Engineer: The target is a nucleotidyltransferase from Ignavibacteriales: MKKELEYSIKKFEAACLRLTEGVNSVKDDLDKDGVIQRFEFTFELLWKTVKLYLEERGILCKSPKDCLQQAFKYGMISDEQVYLNMLNDRNRTSHLYDQSTSEEIYTNIKSNYVEAISYLLVKIKTD

The starting nanobody, numbered sequentially along its chain, is: QVQLVESGGGSVQAGGSLRLSCAASGNPKNILRMGWFRQGPGKEREGVASIRIFSGLTYYTDSVKGRFTISQDNAKNTIYLQMNSLKPEDTAMYFCAGTSSFRSRNLNPEDYKYWGRGTQVTVSS

A model of the two together, with the target as the first chain:
Amino acid sequence: MKKELEYSIKKFEAACLRLTEGVNSVKDDLDKDGVIQRFEFTFELLWKTVKLYLEERGILCKSPKDCLQQAFKYGMISDEQVYLNMLNDRNRTSHLYDQSTSEEIYTNIKSNYVEAISYLLVKIKTD
Amino acid sequence: QVQLVESGGGSVQAGGSLRLSCAASGNPKNILRMGWFRQGPGKEREGVASIRIFSGLTYYTDSVKGRFTISQDNAKNTIYLQMNSLKPEDTAMYFCAGTSSFRSRNLNPEDYKYWGRGTQVTVSS
């Protein structure tokens, strides 16, 4: 049980590092697409790591939304809305979209989501 | 209660450099973003530079880009502002500030909750 969570945390941390490096090195639109792709992967690891973290504490959750809501109720995160916005933008990346949608999602990742992801990683690691 | 203490202000001639420090104490672990703000004579307080503690991303007002660098030492709960190529227009009281909100705008003083007392920077021509 603890080994599964440890492994999930290590993968999540590695994904966070790559996402942050991507944001810090963007030069063109192709780089922005790469950041969005890293965000998708990082978000999957985020909610799955939260799920394992909560399970060790006797809290079960079944979906990304449910797990984020339970994380808020448990006190892992103090601002539920930024994480729900993250889920919404993650879902938007799997639809056909125009350039303005890609730019909006990239801007949200850079402006808010990297910070929120990094905060949650630190909270999980220092608990 | 969070306390912020600035140091490093002083007088310098145009073209010179100064480095400001701001140490956070009193349970600062929930501070998400810290920044430097300044208020010149007869002016409103304006954002200069800010940093997101957990991601390391930095933001600057246009007039200081390329001249000022914000940085952090998380082990010491301290941020810095390296100010190079100083101009008389940079003369101001410089304040350190912090916020615990993900919704704070990077350089808007209204969005910061914790404030230091400020340190004077004077740049002579």

Analyst: Every structure and binding effect discussed here is computed, not measured.

Engineer: Does N106K impair binding of this nanobody to the target?

Analyst: Yes, predicted binding is impaired. Binder N106, in CDR3, has no steady contact with the target, and the variant has no reliable pose, so contacts don't explain the loss. The starting design remains the template, the best design so far, on which each step builds.

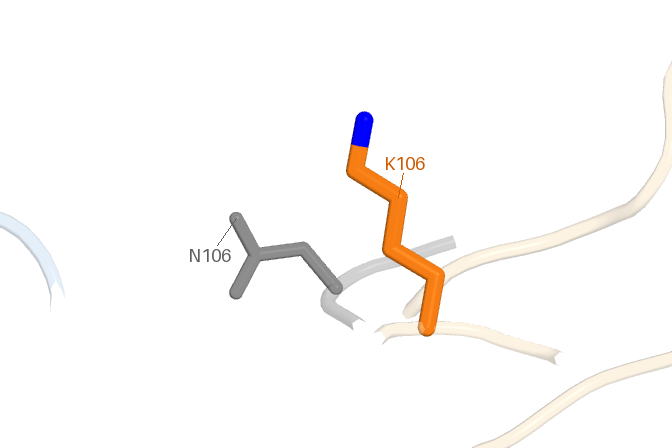
N106K is shown with no target residue near enough to draw; close-ups color the old side chain gray, the new one orange and target residues blue. In every panel, a dashed line is a polar contact in that particular model; the discussion ignores those that don't recur across predictions.

Engineer: I'm worried R33Y+S55Y might wreck binding. Should I be?

Analyst: Yes, binding is predicted to worsen. In the binder, R33 of CDR1 forms a salt bridge with target E115, and S55 of CDR2 rests against target V114. Tyrosines remove that charge and add bulk. Either could matter, but the variant's placement is too uncertain to tell.

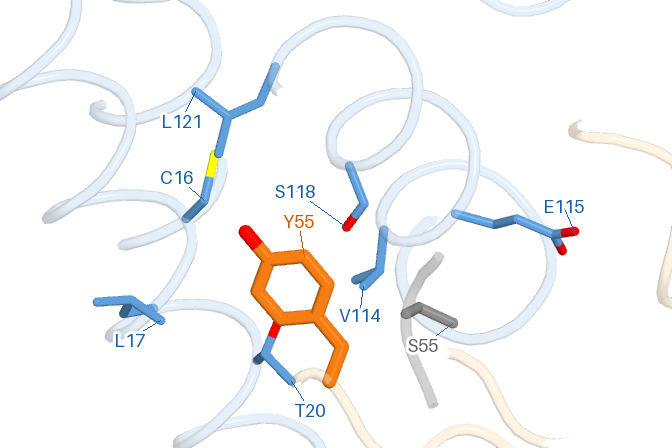
S55Y is shown with target residues including T20, V114, E115 and S118.

Engineer: Classify the effect of F54P+Y59I on binding as increased, decreased or unchanged.

Analyst: Decreased, in the prediction. Within CDR2, F54 lies against target S118, Y119 and V122, while Y59 only grazes target K110. No dependable pose emerges. Losing the phenyl ring is a plausible cause, and proline also constrains the backbone, but neither edit is isolated.

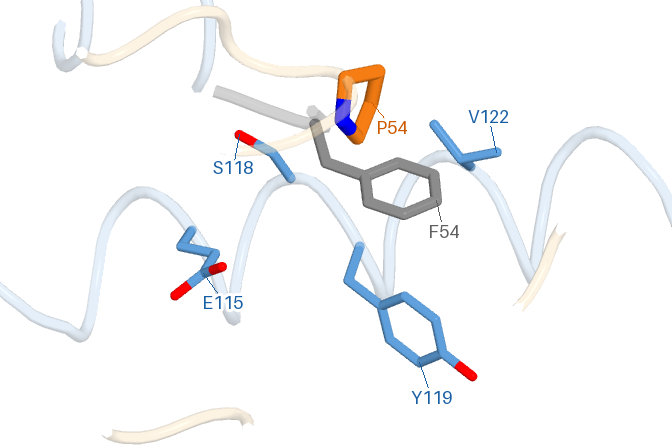
F54P is laid onto the template's pose beside target E115, S118, Y119 and V122.

Engineer: Does F54V+S55F impair binding?

Analyst: Yes, it is expected to, and the binder's position becomes unclear. Valine probably covers less of target Y119 and V122 than the binder's F54 does. A ring on the next residue, where serine meets target V114, apparently fails to compensate.

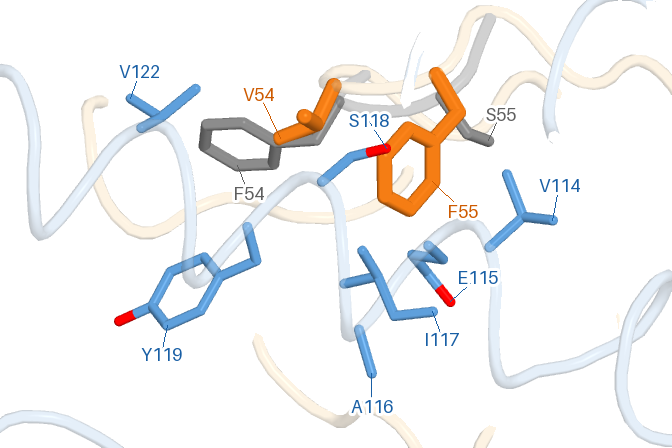
F54V+S55F is laid onto the template's pose near target V114, E115, Y119 and V122.

Engineer: Should I worry that K29G+L32V will wreck binding?

Analyst: No, it is predicted to enhance it. In CDR1, K29 has no steady contact, whereas G29 brushes target Y119 and K123, and V32 keeps leucine's contact with target Y119. Binder N30 gains a hydrogen bond to that tyrosine, and the backbone of binder I53 and F54 now bonds to target E115, which loses its salt bridges to binder R33 and R52. Smaller side chains may let the loops settle differently, though neither edit can take sole credit. This becomes the template.

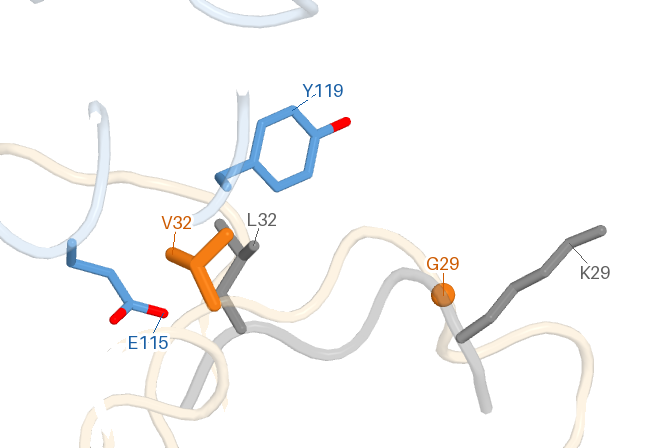
K29G+L32V is shown with target E115 and Y119.

Engineer: Is binding increased, decreased or unchanged by G29N+S55A?

Analyst: Sharply decreased, as modelled, with no trustworthy pose. In the template, binder S55 hydrogen-bonds to target E115 through both backbone and side chain, and alanine lacks the hydroxyl. Asparagine also removes glycine's flexibility near target Y119 and K123, so both edits could contribute.

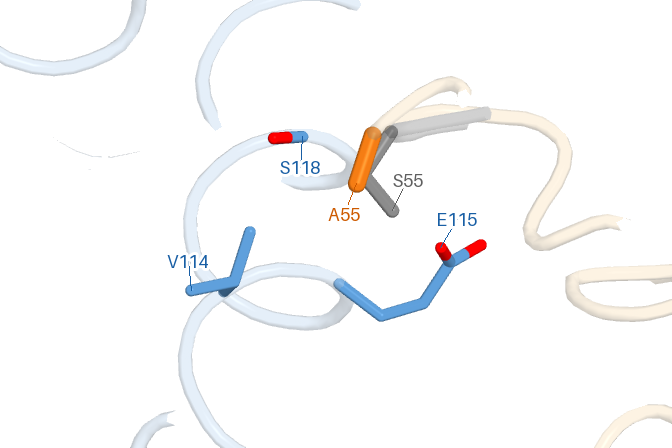
S55A is shown with target V114, E115 and S118.

Engineer: Does I53L+R105D impair binding?

Analyst: Yes, computed binding is weaker and the pose is unresolved. Binder I53 bonds to target E115 through its backbone, which leucine could also do in principle. R105, in CDR3, only skims target S111. An aspartate might be unwelcome near this site's acidic residues, but that is inference.

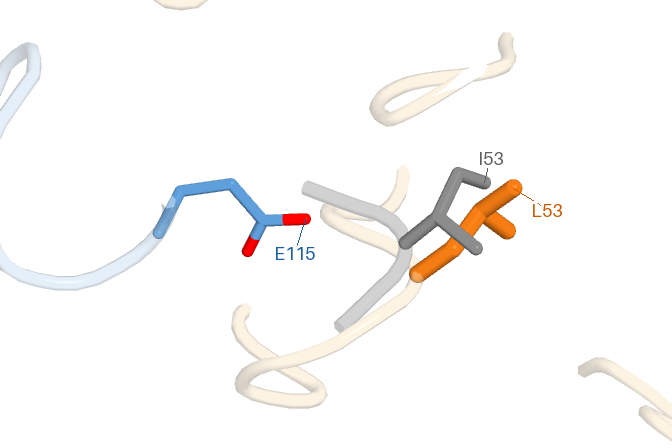
I53L is shown with target E115.

Engineer: I'm worried about I53K+R103F. Should I be?

Analyst: Yes, binding is predicted to worsen greatly. R103, in CDR3, forms a salt bridge with target D79 and leans on target V82. Phenylalanine cannot keep that bridge, and lysine puts a charge into the CDR2 stretch that holds target E115. Without a credible pose, the cause stays open.

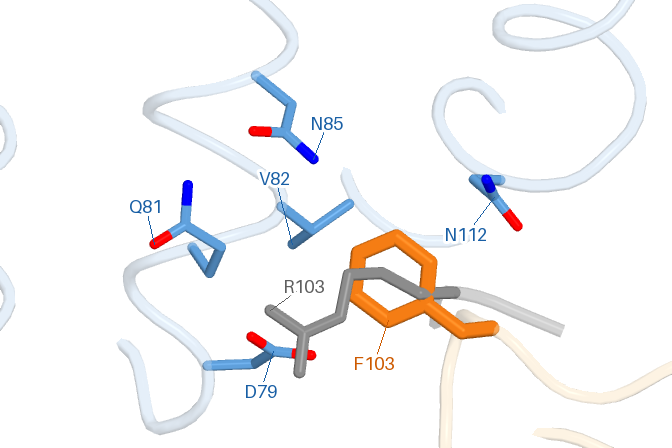
R103F is shown with target D79, Q81, V82, N85 and N112.

Engineer: How would you classify the effect of N30R+I53V?

Analyst: As a large predicted decrease, with no settled pose. The edits replace binder N30, which hydrogen-bonds to target Y119, and shorten binder I53. Valine might support the CDR2 backbone less well against target E115, though the contacts can't establish that.

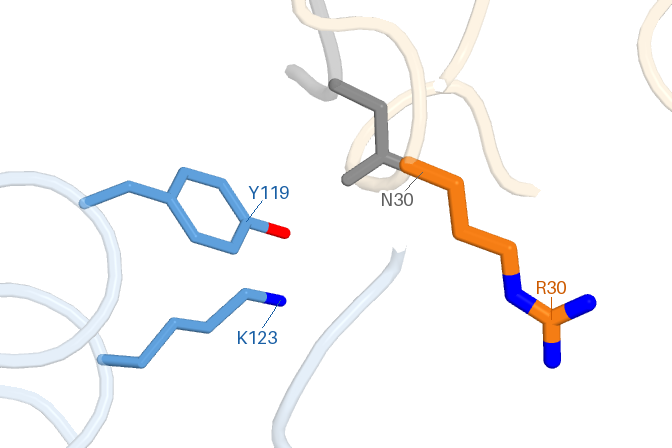
N30R is shown with target Y119 and K123.

Engineer: Does N30S+R103Y impair binding?

Analyst: Yes, modelled binding is impaired. Serine may be too short to keep the hydrogen bond to target Y119, and tyrosine gives up the charge pairing with target D79. The variant cannot be placed reliably, so both explanations are tentative.

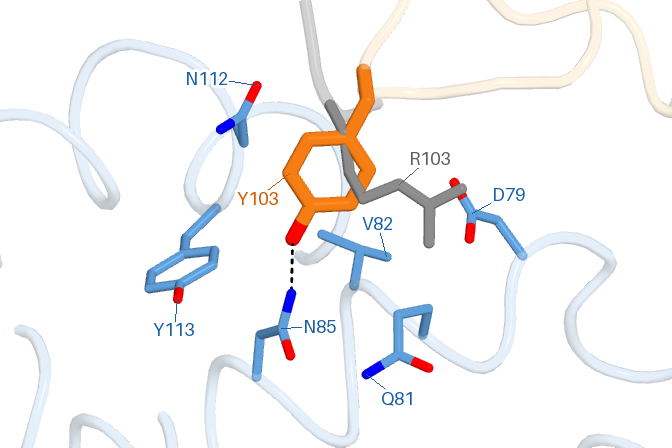
R103Y is shown with target residues including D79, V82, N85 and N112.

Engineer: Is there reason to fear I53H+F102I?

Analyst: Yes, binding is expected to be far worse, and no clear pose forms. F102, in CDR3, nestles among target D79, V82, E115, A116 and Y119. Isoleucine probably fills that space less well than the phenyl ring, although the histidine in CDR2 may share the blame.

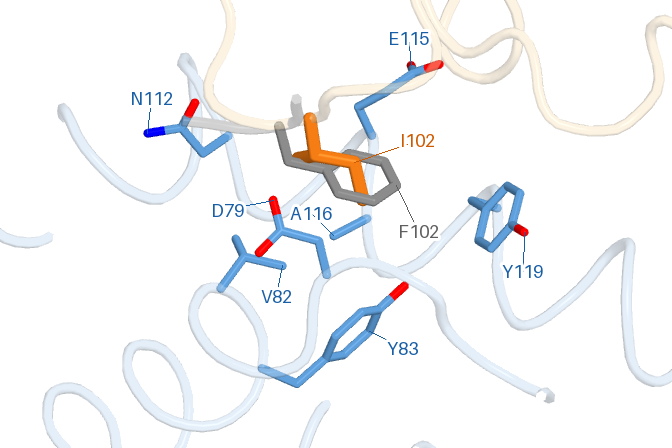
F102I is shown with target residues including V82, E115, A116 and Y119.

Engineer: Classify N30R+S104T: increased, decreased or unchanged binding?

Analyst: Decreased, by prediction. Binder R30 trades the hydrogen bond to target Y119 for a glancing contact with target S78, and T104 in CDR3 loses serine's faint contacts with target S111 and N112. Target E115 regains salt bridges to binder R33 and R52 but loses the backbone bonds from binder I53 and F54. That suggests the bridges don't make up for the lost hydrogen bonds.

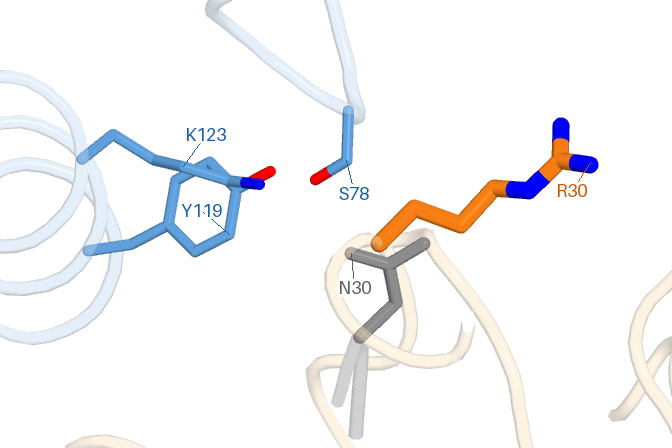
N30R is shown with target S78, Y119 and K123.

Engineer: Does R103S+S104G impair binding?

Analyst: No, predicted binding is about the same, and the template stays. Binder position 103 loses its bridge to target D79 and its contact with target V82, and both new residues merely brush target N112. Binder G29 gains a backbone bond to target K123, while binder L57 leaves target V23. The bridge looks dispensable here, though the new bond may offset its loss.

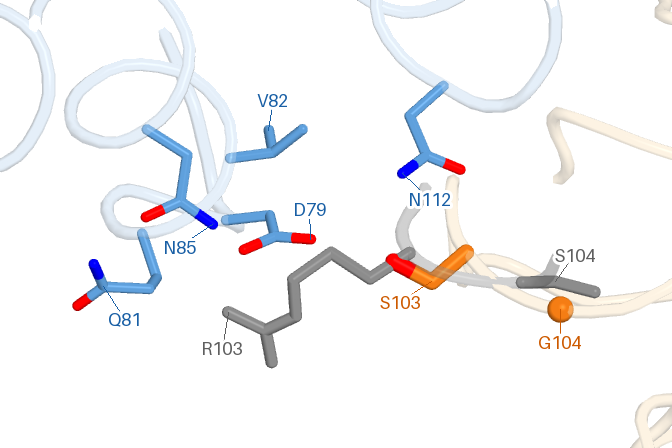
R103S+S104G is shown with target D79, Q81, V82, N85 and N112.

Engineer: Should I be concerned that F54N+F102Y might spoil binding?

Analyst: Yes, binding is predicted to fall steeply, and the pose becomes uncertain. In the template, binder F54 covers target E115, S118, Y119 and V122, and binder F102 sits against target V82, A116 and Y119, among others. Asparagine replaces one ring with a small polar group, and tyrosine adds a hydroxyl to the other. Both may suit these largely hydrophobic contacts poorly, but their effects can't be separated.

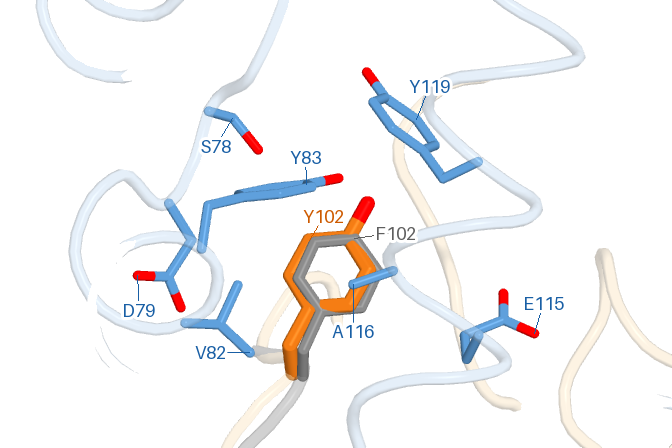
F102Y is shown with target residues including D79, V82, E115, A116 and Y119.

Engineer: Does L57Q+R103N leave binding increased, decreased or unchanged?

Analyst: Roughly unchanged, as computed, so the template stays. In CDR2, Q57 gives up leucine's hydrophobic contacts with target V23 and V114 and just reaches target K110. Binder N103 only grazes target D79 and N112. Target E115 loses its backbone bonds from binder I53 and F54, but binder R33 bridges to it and hydrogen-bonds to target N112, which may compensate.

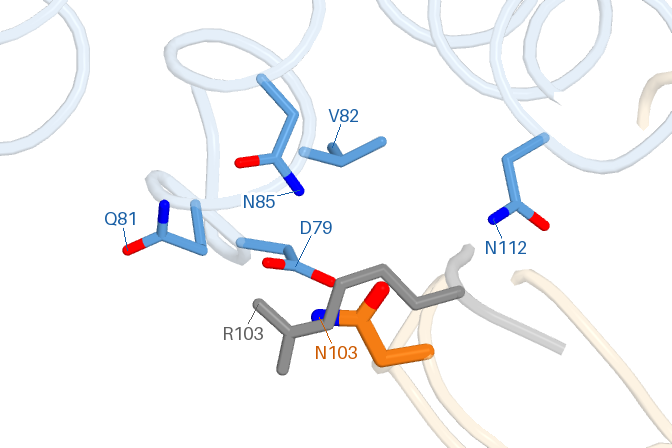
R103N is shown with target D79, Q81, V82, N85 and N112.

Engineer: Does R52G impair binding?

Analyst: No, it greatly improves predicted binding. R52, in CDR2, hydrogen-bonds to the backbone of target S111 and lies against target E115, whereas glycine hardly reaches E115. Binder Y59 now rests on target K110, and the backbone of binder F102 and S104 bonds to target N112, although binder N30 and V32 lose their hold on target Y119. Removing the long side chain probably lets CDR2 and CDR3 sit closer to the helix. This becomes the template.

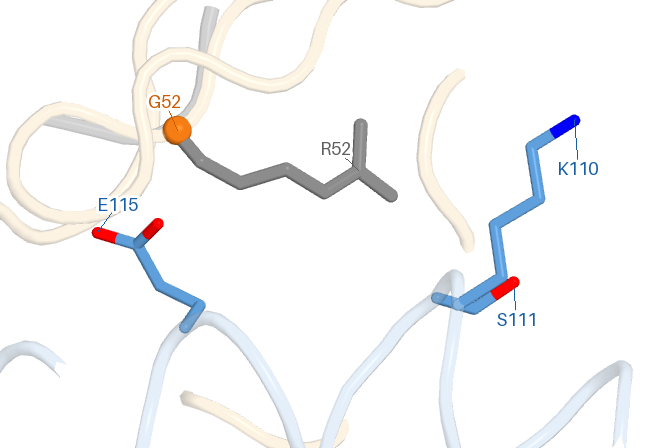
R52G is shown with target K110, S111 and E115.

Engineer: I'm worried V32I+K113E might wreck binding. Should I be?

Analyst: No, binding is expected to improve. In CDR1, V32 only skims target E115, while isoleucine, one carbon larger, packs against it. Binder position 113, in CDR3, has no steady target contact as either lysine or glutamate. The added packing is the visible explanation, but an indirect effect of the charge reversal can't be excluded. Both edits join the template.

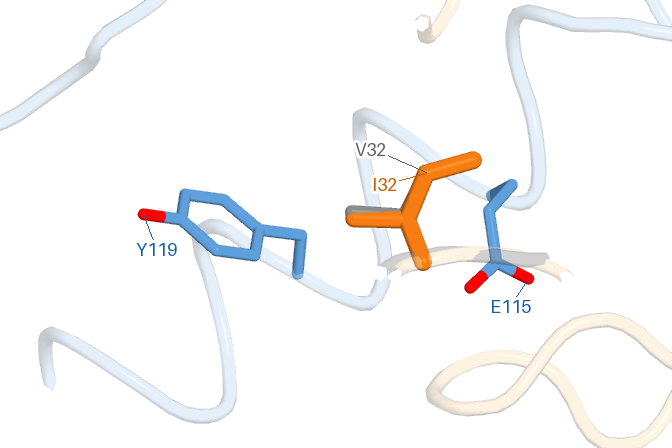
V32I is shown with target E115 and Y119.

Engineer: Classify the effect of P28I+N106K as increased, decreased or unchanged binding.

Analyst: Decreased, as modelled, so the template stays. Position 28, in CDR1, has no steady target contact before or after. Binder N106 now hydrogen-bonds to target S111; lysine bonds to that residue's backbone and adds a salt bridge to target E115. CDR1 also gains contacts with target Y119 and K123. However, binder I53 and F54 lose their backbone bonds to target E115, and binder R33 loses its bond to target S111. The lysine may compete for those partners, though losing proline could also alter CDR1.

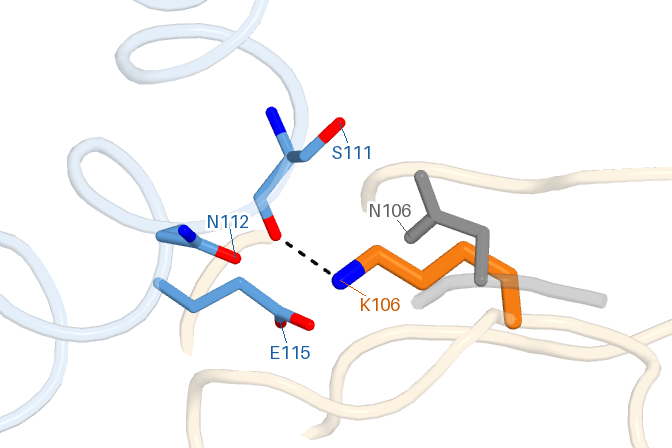
N106K is shown with target S111, N112 and E115.

Engineer: Which design is best overall?

Analyst: The template carrying K29G+L32I+R52G+K113E relative to the start. Its predicted binding is far better than the starting design's, and its interface is modelled with confidence. Its sequence is: QVQLVESGGGSVQAGGSLRLSCAASGNPGNIIRMGWFRQGPGKEREGVASIGIFSGLTYYTDSVKGRFTISQDNAKNTIYLQMNSLKPEDTAMYFCAGTSSFRSRNLNPEDYEYWGRGTQVTVSS

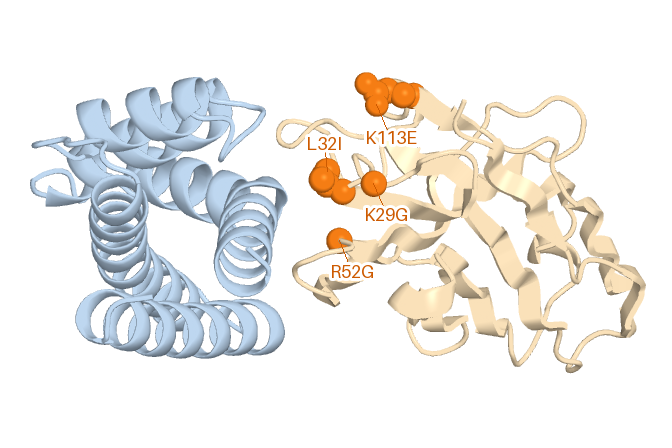
The whole final complex is shown with the target pale blue, the binder pale orange and the side chains that differ from the start as orange spheres.

Engineer: What does this target want from a binder?

Analyst: The predictions favor a close fit around target E115, held by the backbone of binder I53, F54 and S55 and by the S55 hydroxyl, with binder I32 alongside. They favor phenylalanine at binder position 54, against target Y119 and V122, and at binder position 102, against target V82, A116 and Y119. Glycine at binder position 52 is the clearest single gain, apparently making room for CDR3 to bond to target N112, and glycine at 29 belongs to another favorable pair.

Binder L57 and R103 look more negotiable, since variants with polar replacements there hold their own. The predictions disfavor variants that replace either phenylalanine, I53, S55 or N30 of the binder, put a ring at 103 or put lysine at 106, though most of that evidence comes from paired edits. They also give no reward for trading the backbone hydrogen bonds to target E115 for salt bridges.